An antibody Fv against a DUF6953 family protein from Rhizobium fredii

The starting design is an antibody Fv that sits over a short stretch of this target's helix, strand and loop. All structures and binding effects described here are computed predictions, not laboratory measurements.

Target sequence: MTAKANDVAAWMMDALAADGTLYQDVAASSVADRFGQDFLIINANGNFGLSKAVLAAFNKLSGDNVVWSKSERCWRFRQDYDLPGRQQP

Starting design, numbered sequentially along each chain: VH: EVQLVESGGGLVKPGGSLKLSCAASGFTVSEYIMSWVRQTPEKRLEWVAMINDDDGGTYYPDSVKGRFTISRDNAKNTLYLQMSSLRSEDTAMYYCARAFKLLTLDYWGQGTLVTVSA VL: DIQMTQSPASQSASLGESVTITCLASQTISSFLAWYQQKPGKSPQLLIYAASKLMDGVPSRFSGSGSGTKFSFKISSLQAEDFVSYYCQQYRQVSTTFGGGTKLEIK

A model of the two together, with the target as the first chain:
């Protein structure tokens, strides 16, 4: 494995910035294609997700400006109506 | 050295039950996705159960769902497959296997034979 | 479930030749495909994951390629020990499935 979690997180920020929304399934597929499958895990619901190392790096890089929508399973930029914290309904 | 040793196979009548064991050494079972895969007399490979390393969630194909249960005993470092309502089509060599990347399987046991016959 | 159609079911070849085995997926699986070798009386052995990545210790005469729905497995310069069975596996989903297998026989 030659890529690091920080490289994946940087790509995720670029993808989010370009589209405004980054869906988890799109992120997982794109990360596997670009960086390899080592950055993927099986989630509790049996779908692909990103590794803890990647999520930690992405959360650090994106800061408070990016939130996670549980209902849409995507990252997006924070809006005025959002609750405090990263997790949104 | 990673080793997986299955046991508990045998001859059973249709409708019967059987519990397979898989003793693991050289690694901690709960730290890996573990699977049971069977090989039919026609040499087809069929996945039959998976237990996730994270939350211990279990998954089955429709062909065995409700009849088979995968479980683990972390104190014994052992994986199990409880089989019930067995049918002739369940006749196969049953392997336990450890996941490598996602659901690829790098270590397999030698298998234990289950024969379901009247 | 994703169906894997593996062909051919059997193949004859001579020492030193090359062979190609194909797996077709019923829907895209990106590069979530693995290849296994199974010697008679033994359990399967993982050779290739991610469609093209060789496991450590696997000879370079083995290779895999493809993405999406069509995948190929090639053995160059066949050795006597290569005349055994081979299986593909899709692992795009938890409900992983295997191809029907290919038995490689010496001519």
């Amino acid at each position: 494995m030659t890529a690091k979690a920080n490289d994946v997180a940087a790509w995720m920020m670029d993808a989010l910035a370009a589209d405004g929304t980054l869906y988890q399934d799109v992120a997982a597929s794109s990360v596997a294609d670009r960086f390899g499958q080592d950055f993927l895990i099986i989630n509790a619901n049996g779908n692909f997700g990103l590794s803890k190392a990647v999520l930690a790096a992405f959360n650090k890089l994106s800061g408070d400006n990016v939130v996670w929508s549980k209902s849409e399973r995507c990252w997006r930029f924070r809006q005025d109506y959002d609750l405090p914290g990263r997790q949104q309904p | 050295e990673v080793q997986l040793v299955e046991s508990g196979g045998g001859l059973v009548k249709p409708g019967g039950s059987l519990k397979l064991s898989c003793a693991a050494s050289g690694f901690t079972v709960s730290e890996y996705i573990m699977s049971w895969v069977r090989q039919t007399p026609e040499k087809r490979l069929e996945w039959v159960a998976m237990i996730n390393d994270d939350d211990g969630g279990t998954y089955y194909p429709d062909s065995v769902k409700g009849r088979f249960t995968i479980s683990r005993d972390n104190a014994k470092n052992t994986l199990y497959l409880q089989m019930s309502s067995l049918r002739s089509e369940d006749t196969a060599m049953y392997y336990c296997a450890r996941a490598f990347k996602l659901l690829t399987l790098d270590y397999w046991g030698q298998g234990t034979l289950v024969t379901v016959s009247a | 479930d994703i169906q894997m159609t593996q062909s051919p079911a059997s193949q004859s070849a001579s020492l030193g030749e090359s062979v190609t085995i194909t797996c077709l997926a019923s829907q895209t699986i990106s590069s979530f495909l693995a290849w296994y070798q199974q010697k008679p009386g033994k359990s399967p052995q993982l050779l290739i994951y991610a469609a093209s990545k060789l496991m450590d210790g696997v000879p370079s005469r083995f290779s895999g390629s493809g993405s999406g729905t069509k995948f190929s497995f090639k053995i160059s310069s066949l050795q006597a020990e290569d005349f055994v069975s081979y299986y593909c596996q899709q692992y795009r989903q938890v409900s992983t499935t295997f191809g029907g297998g290919t038995k490689l026989e010496i001519k």

Heavy Leu102 rests against target Leu40, Ile41, Ile42 and Phe48. Heavy Ile33 and Met50 also cover Ile42, and heavy Asn52 hydrogen-bonds to its backbone. Heavy Asp55 and Tyr59 meet the target loop at Ala44 and Gly46, while heavy Lys101 forms a salt bridge with target Asp38. Light Ser31, Phe32 and Tyr91 surround target Gln37; light Phe32 and Arg92 touch target Phe48, and light Val94 touches Gly46. Each mutant is compared with the working design, the best so far.

Gain, loss or no change from heavy D55S + Y59N? Essentially no predicted change. Heavy Ser55 picks up a hydrogen bond to the backbone of target Ala44, while heavy Asn59 keeps only the one to Gly46 and gives up the ring's packing. New polar contacts appear elsewhere, but light Phe32 leaves target Phe48. These shifts may cancel, and the starting design stays.

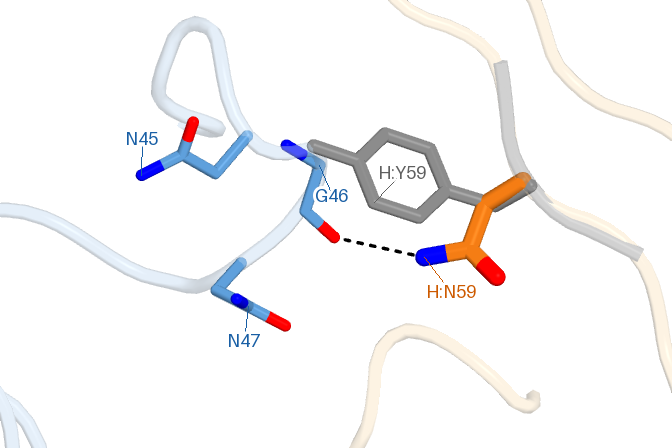
Heavy Y59N near target Asn45, Gly46 and Asn47, with the old binder laid onto the new pose, the old side chain gray, the new one orange and target residues blue. These views use one predicted model apiece and draw its polar contacts as dashes; the text follows the consensus of the predictions, so the two can differ.

Would light S30Q + Y91F likely compromise the hold on the target? Unlikely; the predicted hold stays about the same. The longer light Gln30 hydrogen-bonds to target Asp33 and the Ser29 backbone. Light Phe91 still lies against target Gln37 but lacks the hydroxyl that bonded to it. Neither substitution is kept.

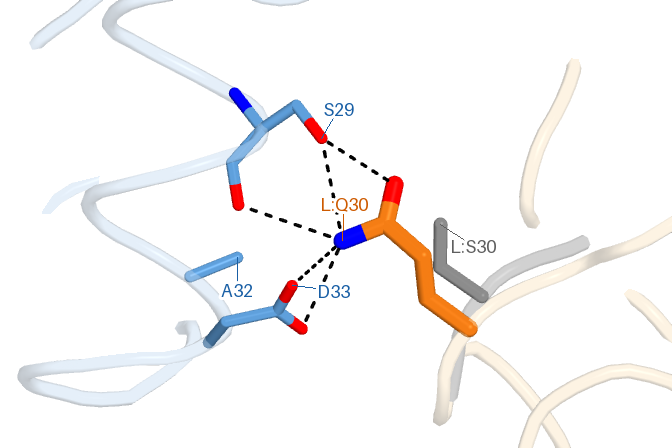
Light S30Q beside target Ser29, Ala32 and Asp33.

Does heavy L102G leave binding unchanged? No, predicted binding falls sharply. Glycine removes the side chain that covered target Leu40, Ile41, Ile42 and Phe48, and no reliable pose emerges. This hydrophobic patch probably needs filling, so leucine stays.

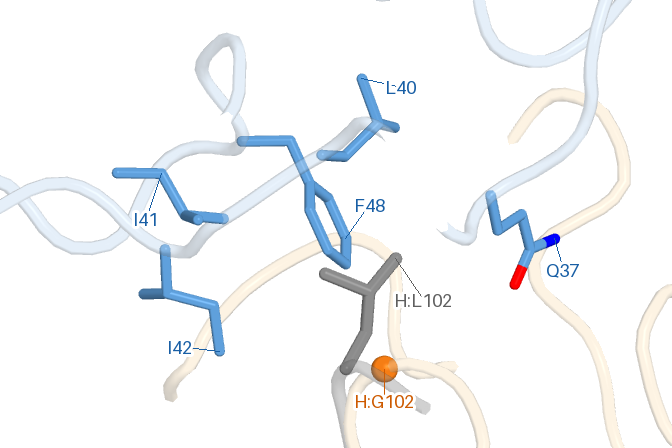
Heavy L102G with target Gln37, Leu40, Ile41, Ile42 and Phe48.

Is light Y91K + R92W a gain, a loss or no change? A large predicted loss, and the pair is dropped. A flexible cation replaces the ring against target Gln37, and a bulky indole replaces the arginine on target Phe48. The mutant's placement is too uncertain to show which does the damage.

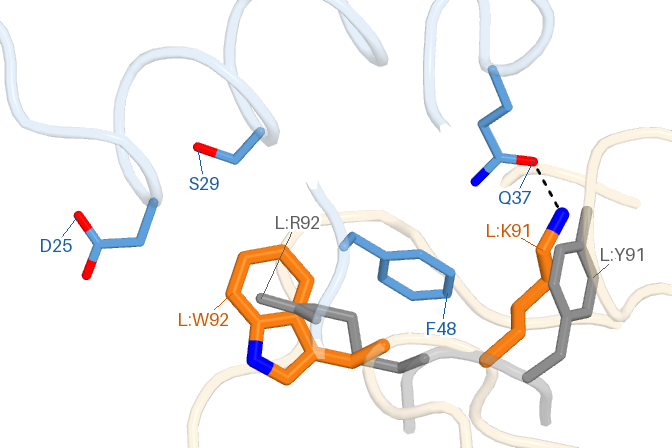
Light Y91K + R92W with target Asp25, Ser29, Gln37 and Phe48.

Would heavy N52F + light V94Y likely weaken the hold? Yes, severely, according to the prediction. Phenylalanine cannot make heavy Asn52's hydrogen bond to the target Ile42 backbone, and tyrosine may crowd the spot where light Val94 meets target Gly46. With no dependable pose, both explanations remain guesses. The pair is discarded.

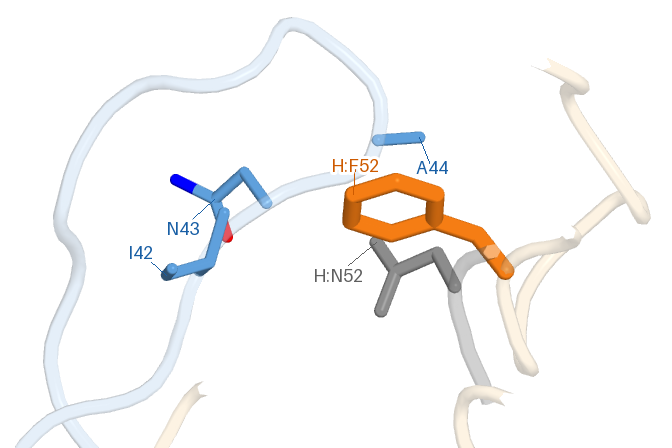
Heavy N52F beside target Ile42, Asn43 and Ala44.

Is binding unchanged by heavy Y59F? No, predicted binding goes up. Removing the hydroxyl costs the hydrogen bonds to the backbone of target Ala44 and Gly46, but the ring now lies against Asn45 as well as Gly46. Close packing on this loop seems worth more than those bonds. This mutant becomes the working design.

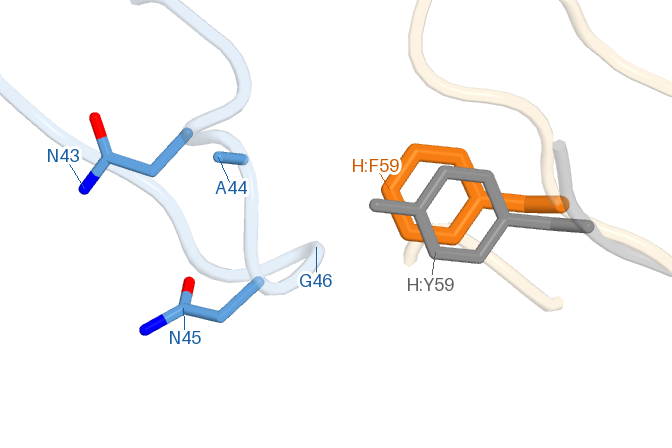
Heavy Y59F against target Asn43, Ala44, Asn45 and Gly46.

Gain, loss or no change from heavy F59Y + A99G? A predicted loss. The restored tyrosine makes no stable target contact, where phenylalanine covered target Asn45 and Gly46, although light Val94 gains contact with target Ile42. Heavy position 99 has no lasting contact either way. The result fits a preference for heavy Phe59, which stays.

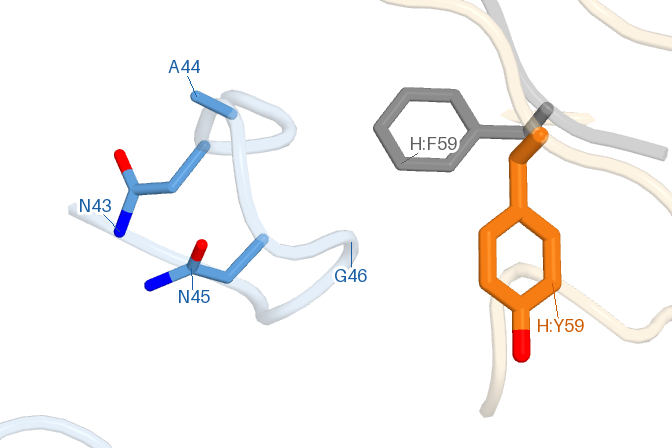
Heavy F59Y near target Asn43, Ala44, Asn45 and Gly46.

Would heavy A99G + light S31K likely compromise the hold? Unlikely; it is predicted to tighten. Light Ser31 only grazes target Asp33 and Gln37 in the working design, whereas light Lys31 hydrogen-bonds to Gln37 through its own backbone. Heavy Gly99 makes no steady contact but might alter how its loop bends. The credit cannot be divided, and both are carried forward.

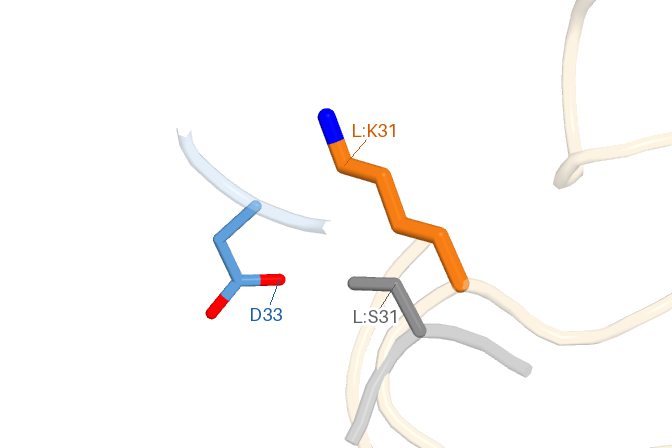
Light S31K near target Asp33.

Does heavy L102A leave binding as it is? No, predicted binding drops steeply. Alanine reaches target Phe48 but not Leu40, Ile41 or Ile42. Light Arg92 also leaves Phe48, and a salt bridge between heavy Asp54 and target Lys52 disappears. A methyl group appears too small for this patch, and leucine is retained.

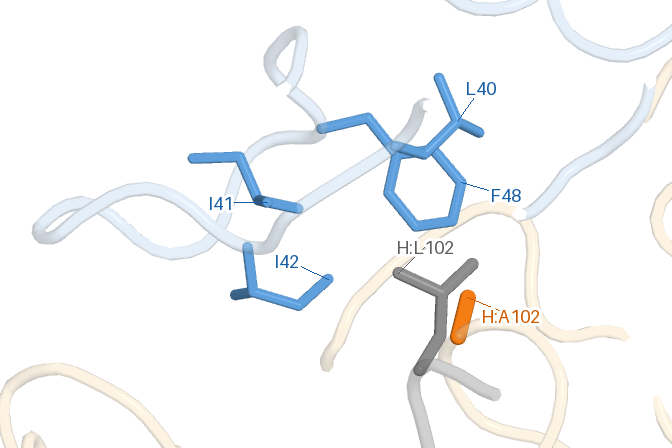
Heavy L102A facing target Leu40, Ile41, Ile42 and Phe48.

Does heavy K101Q + light Y91K bring a gain, a loss or no change? A large predicted loss. Heavy Gln101 trades the salt bridge with target Asp38 for hydrogen bonds to Asp38 and the Gln37 backbone. Light Lys91 still bonds to target Gln37 but no longer packs against it. Heavy Phe59, heavy Leu102 and light Arg92 lose packing too, which polar contacts apparently cannot offset. Neither is kept.

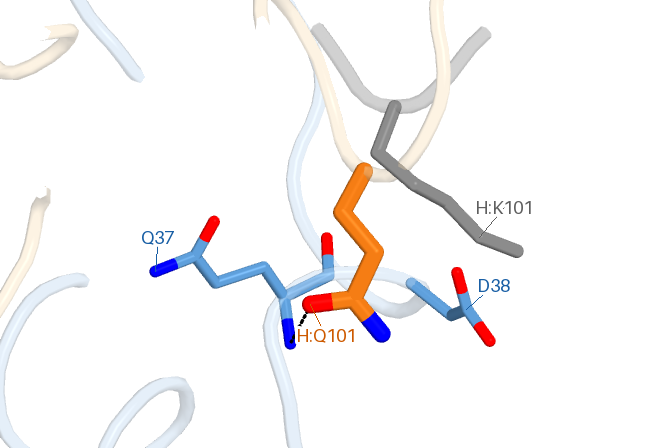
Heavy K101Q beside target Gln37 and Asp38.

Would heavy F59L + light A50H likely loosen the hold? Yes, it is predicted to loosen greatly. Light His50 adds contact with target Ala32 and Gln37, but heavy Leu59 merely brushes target Gly46, and light Arg92 comes off target Phe48. Leucine may fit the loop less well than a flat ring, though the histidine could also be responsible. The working design stands.

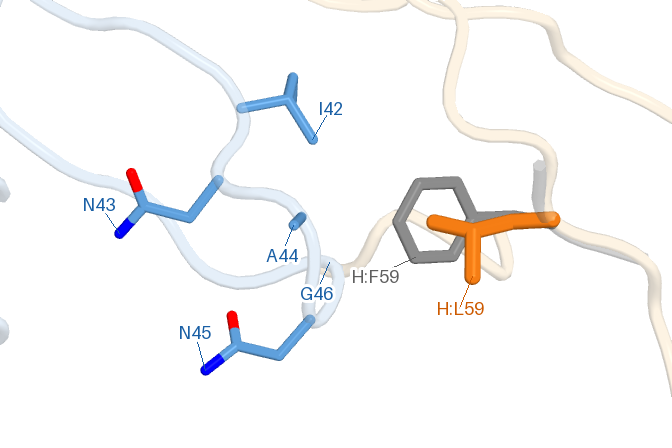
Heavy F59L with target Ile42, Asn43, Ala44, Asn45 and Gly46.

Does light Y91V + R92Y leave binding unchanged? No, predicted binding goes down. The short light Val91 loses both the packing and the hydrogen bond at target Gln37, and light Tyr92 hardly reaches target Phe48. Heavy Lys101 gains contact with Gln37, seemingly too little to compensate. The pair is set aside.

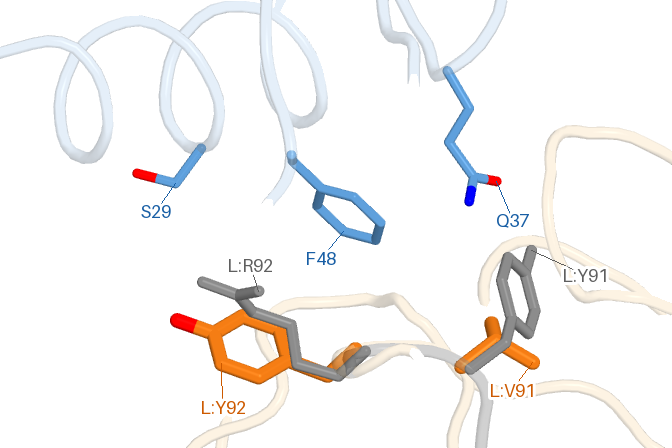
Light Y91V + R92Y with target Ser29, Gln37 and Phe48.

Gain, loss or no change from heavy L102Y? A large predicted loss, with no trustworthy pose. Tyrosine is probably too bulky or too polar for the space among target Leu40, Ile41, Ile42 and Phe48. Together with glycine and alanine, it suggests a close fit for leucine, which stays.

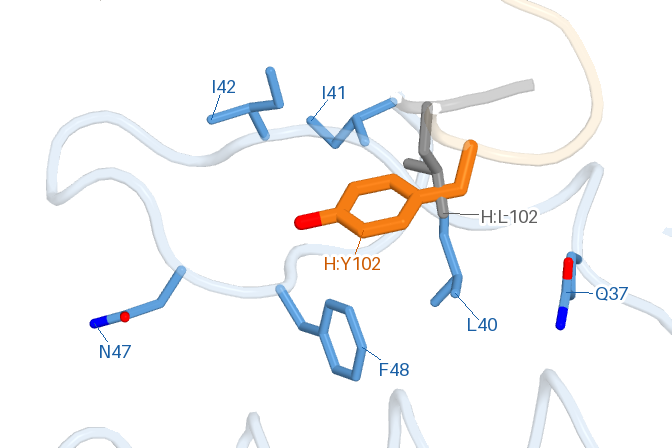
Heavy L102Y with target Gln37, Leu40, Ile41, Ile42, Asn47 and Phe48.

Would light R92F + V94E likely compromise the hold? Yes, the prediction is far weaker. Light Phe92 scarcely meets target Phe48, and light Glu94 settles against target Gly46, bringing a charge near the hydrophobic patch. Heavy Leu102 loses target Ile42, though heavy Ile33 gains it. Either substitution could be the cause, and both are dropped.

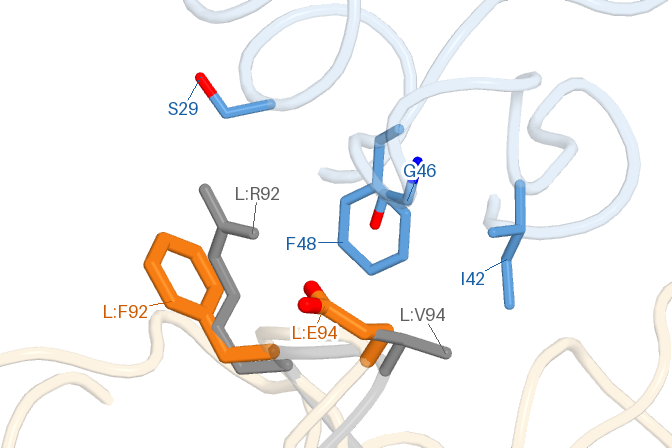
Light R92F + V94E with target Ser29, Ile42, Gly46 and Phe48.

Is binding unchanged by heavy D55R + K101I? No, predicted binding rises. Heavy Asp55 only skims target Ala44, while the longer Arg55 lies against target Ile41. Heavy Ile101 gives up the salt bridge with target Asp38 but packs against both Gln37 and Asp38. Heavy Ile33 regains target Ile42, and the bridge from heavy Asp54 to target Lys52 goes. Added packing plausibly outweighs exposed charge pairs, and both substitutions join the working design.

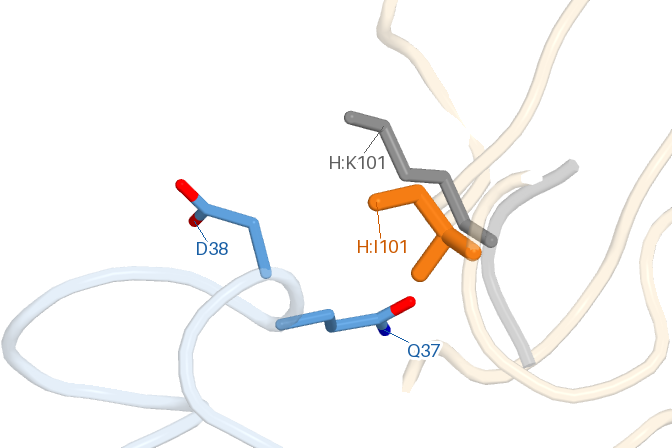
Heavy K101I beside target Gln37 and Asp38.

Gain, loss or no change from heavy N52T + I101G? A large predicted loss. Heavy Thr52 misses the hydrogen bond to the target Ile42 backbone, and heavy Gly101 has no side chain to cover target Gln37 and Asp38. Heavy Leu102 gains contact with Gln37, but light Lys31 and Phe32 lose theirs, and heavy Arg55 leaves target Ile41. The broad loosening cannot be pinned on one substitution, and neither is kept.

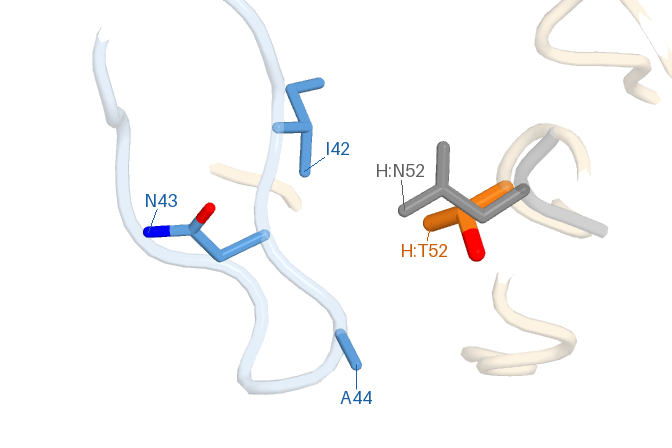
Heavy N52T beside target Ile42, Asn43 and Ala44.

Which design comes out best? The one carrying heavy D55R + Y59F + A99G + K101I and light S31K. It is predicted to bind far better than the start, and its interface is modelled with confidence.

Final design: VH: EVQLVESGGGLVKPGGSLKLSCAASGFTVSEYIMSWVRQTPEKRLEWVAMINDDRGGTFYPDSVKGRFTISRDNAKNTLYLQMSSLRSEDTAMYYCARGFILLTLDYWGQGTLVTVSA VL: DIQMTQSPASQSASLGESVTITCLASQTISKFLAWYQQKPGKSPQLLIYAASKLMDGVPSRFSGSGSGTKFSFKISSLQAEDFVSYYCQQYRQVSTTFGGGTKLEIK

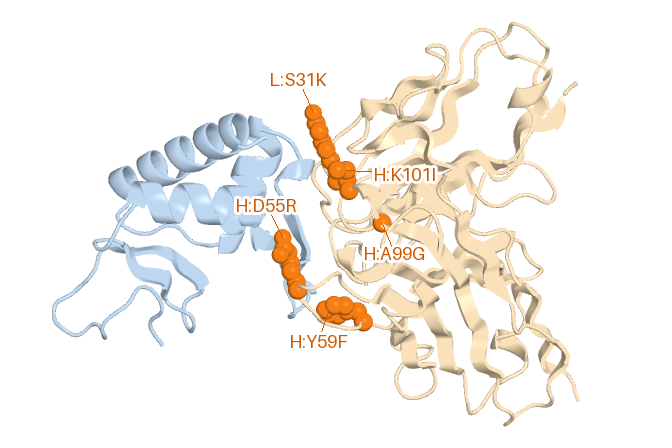
The whole final complex, with the target pale blue, the binder pale orange and side chains that differ from the start as orange spheres.

What does this target want from a binder? The predictions favor a medium-sized hydrophobic side chain, leucine at heavy 102, against target Leu40, Ile41, Ile42 and Phe48, with heavy Ile33, Met50 and Leu103 also covering Ile42. They favor a ring without a hydroxyl, heavy Phe59, on target Asn45 and Gly46. Evidence from paired substitutions supports heavy Asn52 for the target Ile42 backbone, an aromatic at light 91 for target Gln37, and light Arg92 on target Phe48. Heavy Arg55 with Ile101, and heavy Gly99 with light Lys31, are favored as pairs, and the salt bridge to target Asp38 appears dispensable.

The predictions argue most clearly against shrinking heavy Leu102 or making it tyrosine. Less certainly, they argue against replacing heavy Asn52, removing the ring at light 91, putting aromatics at light 92, or adding bulk or charge at light 94. Overall, they tend to favor well-fitted packing over extra hydrogen bonds.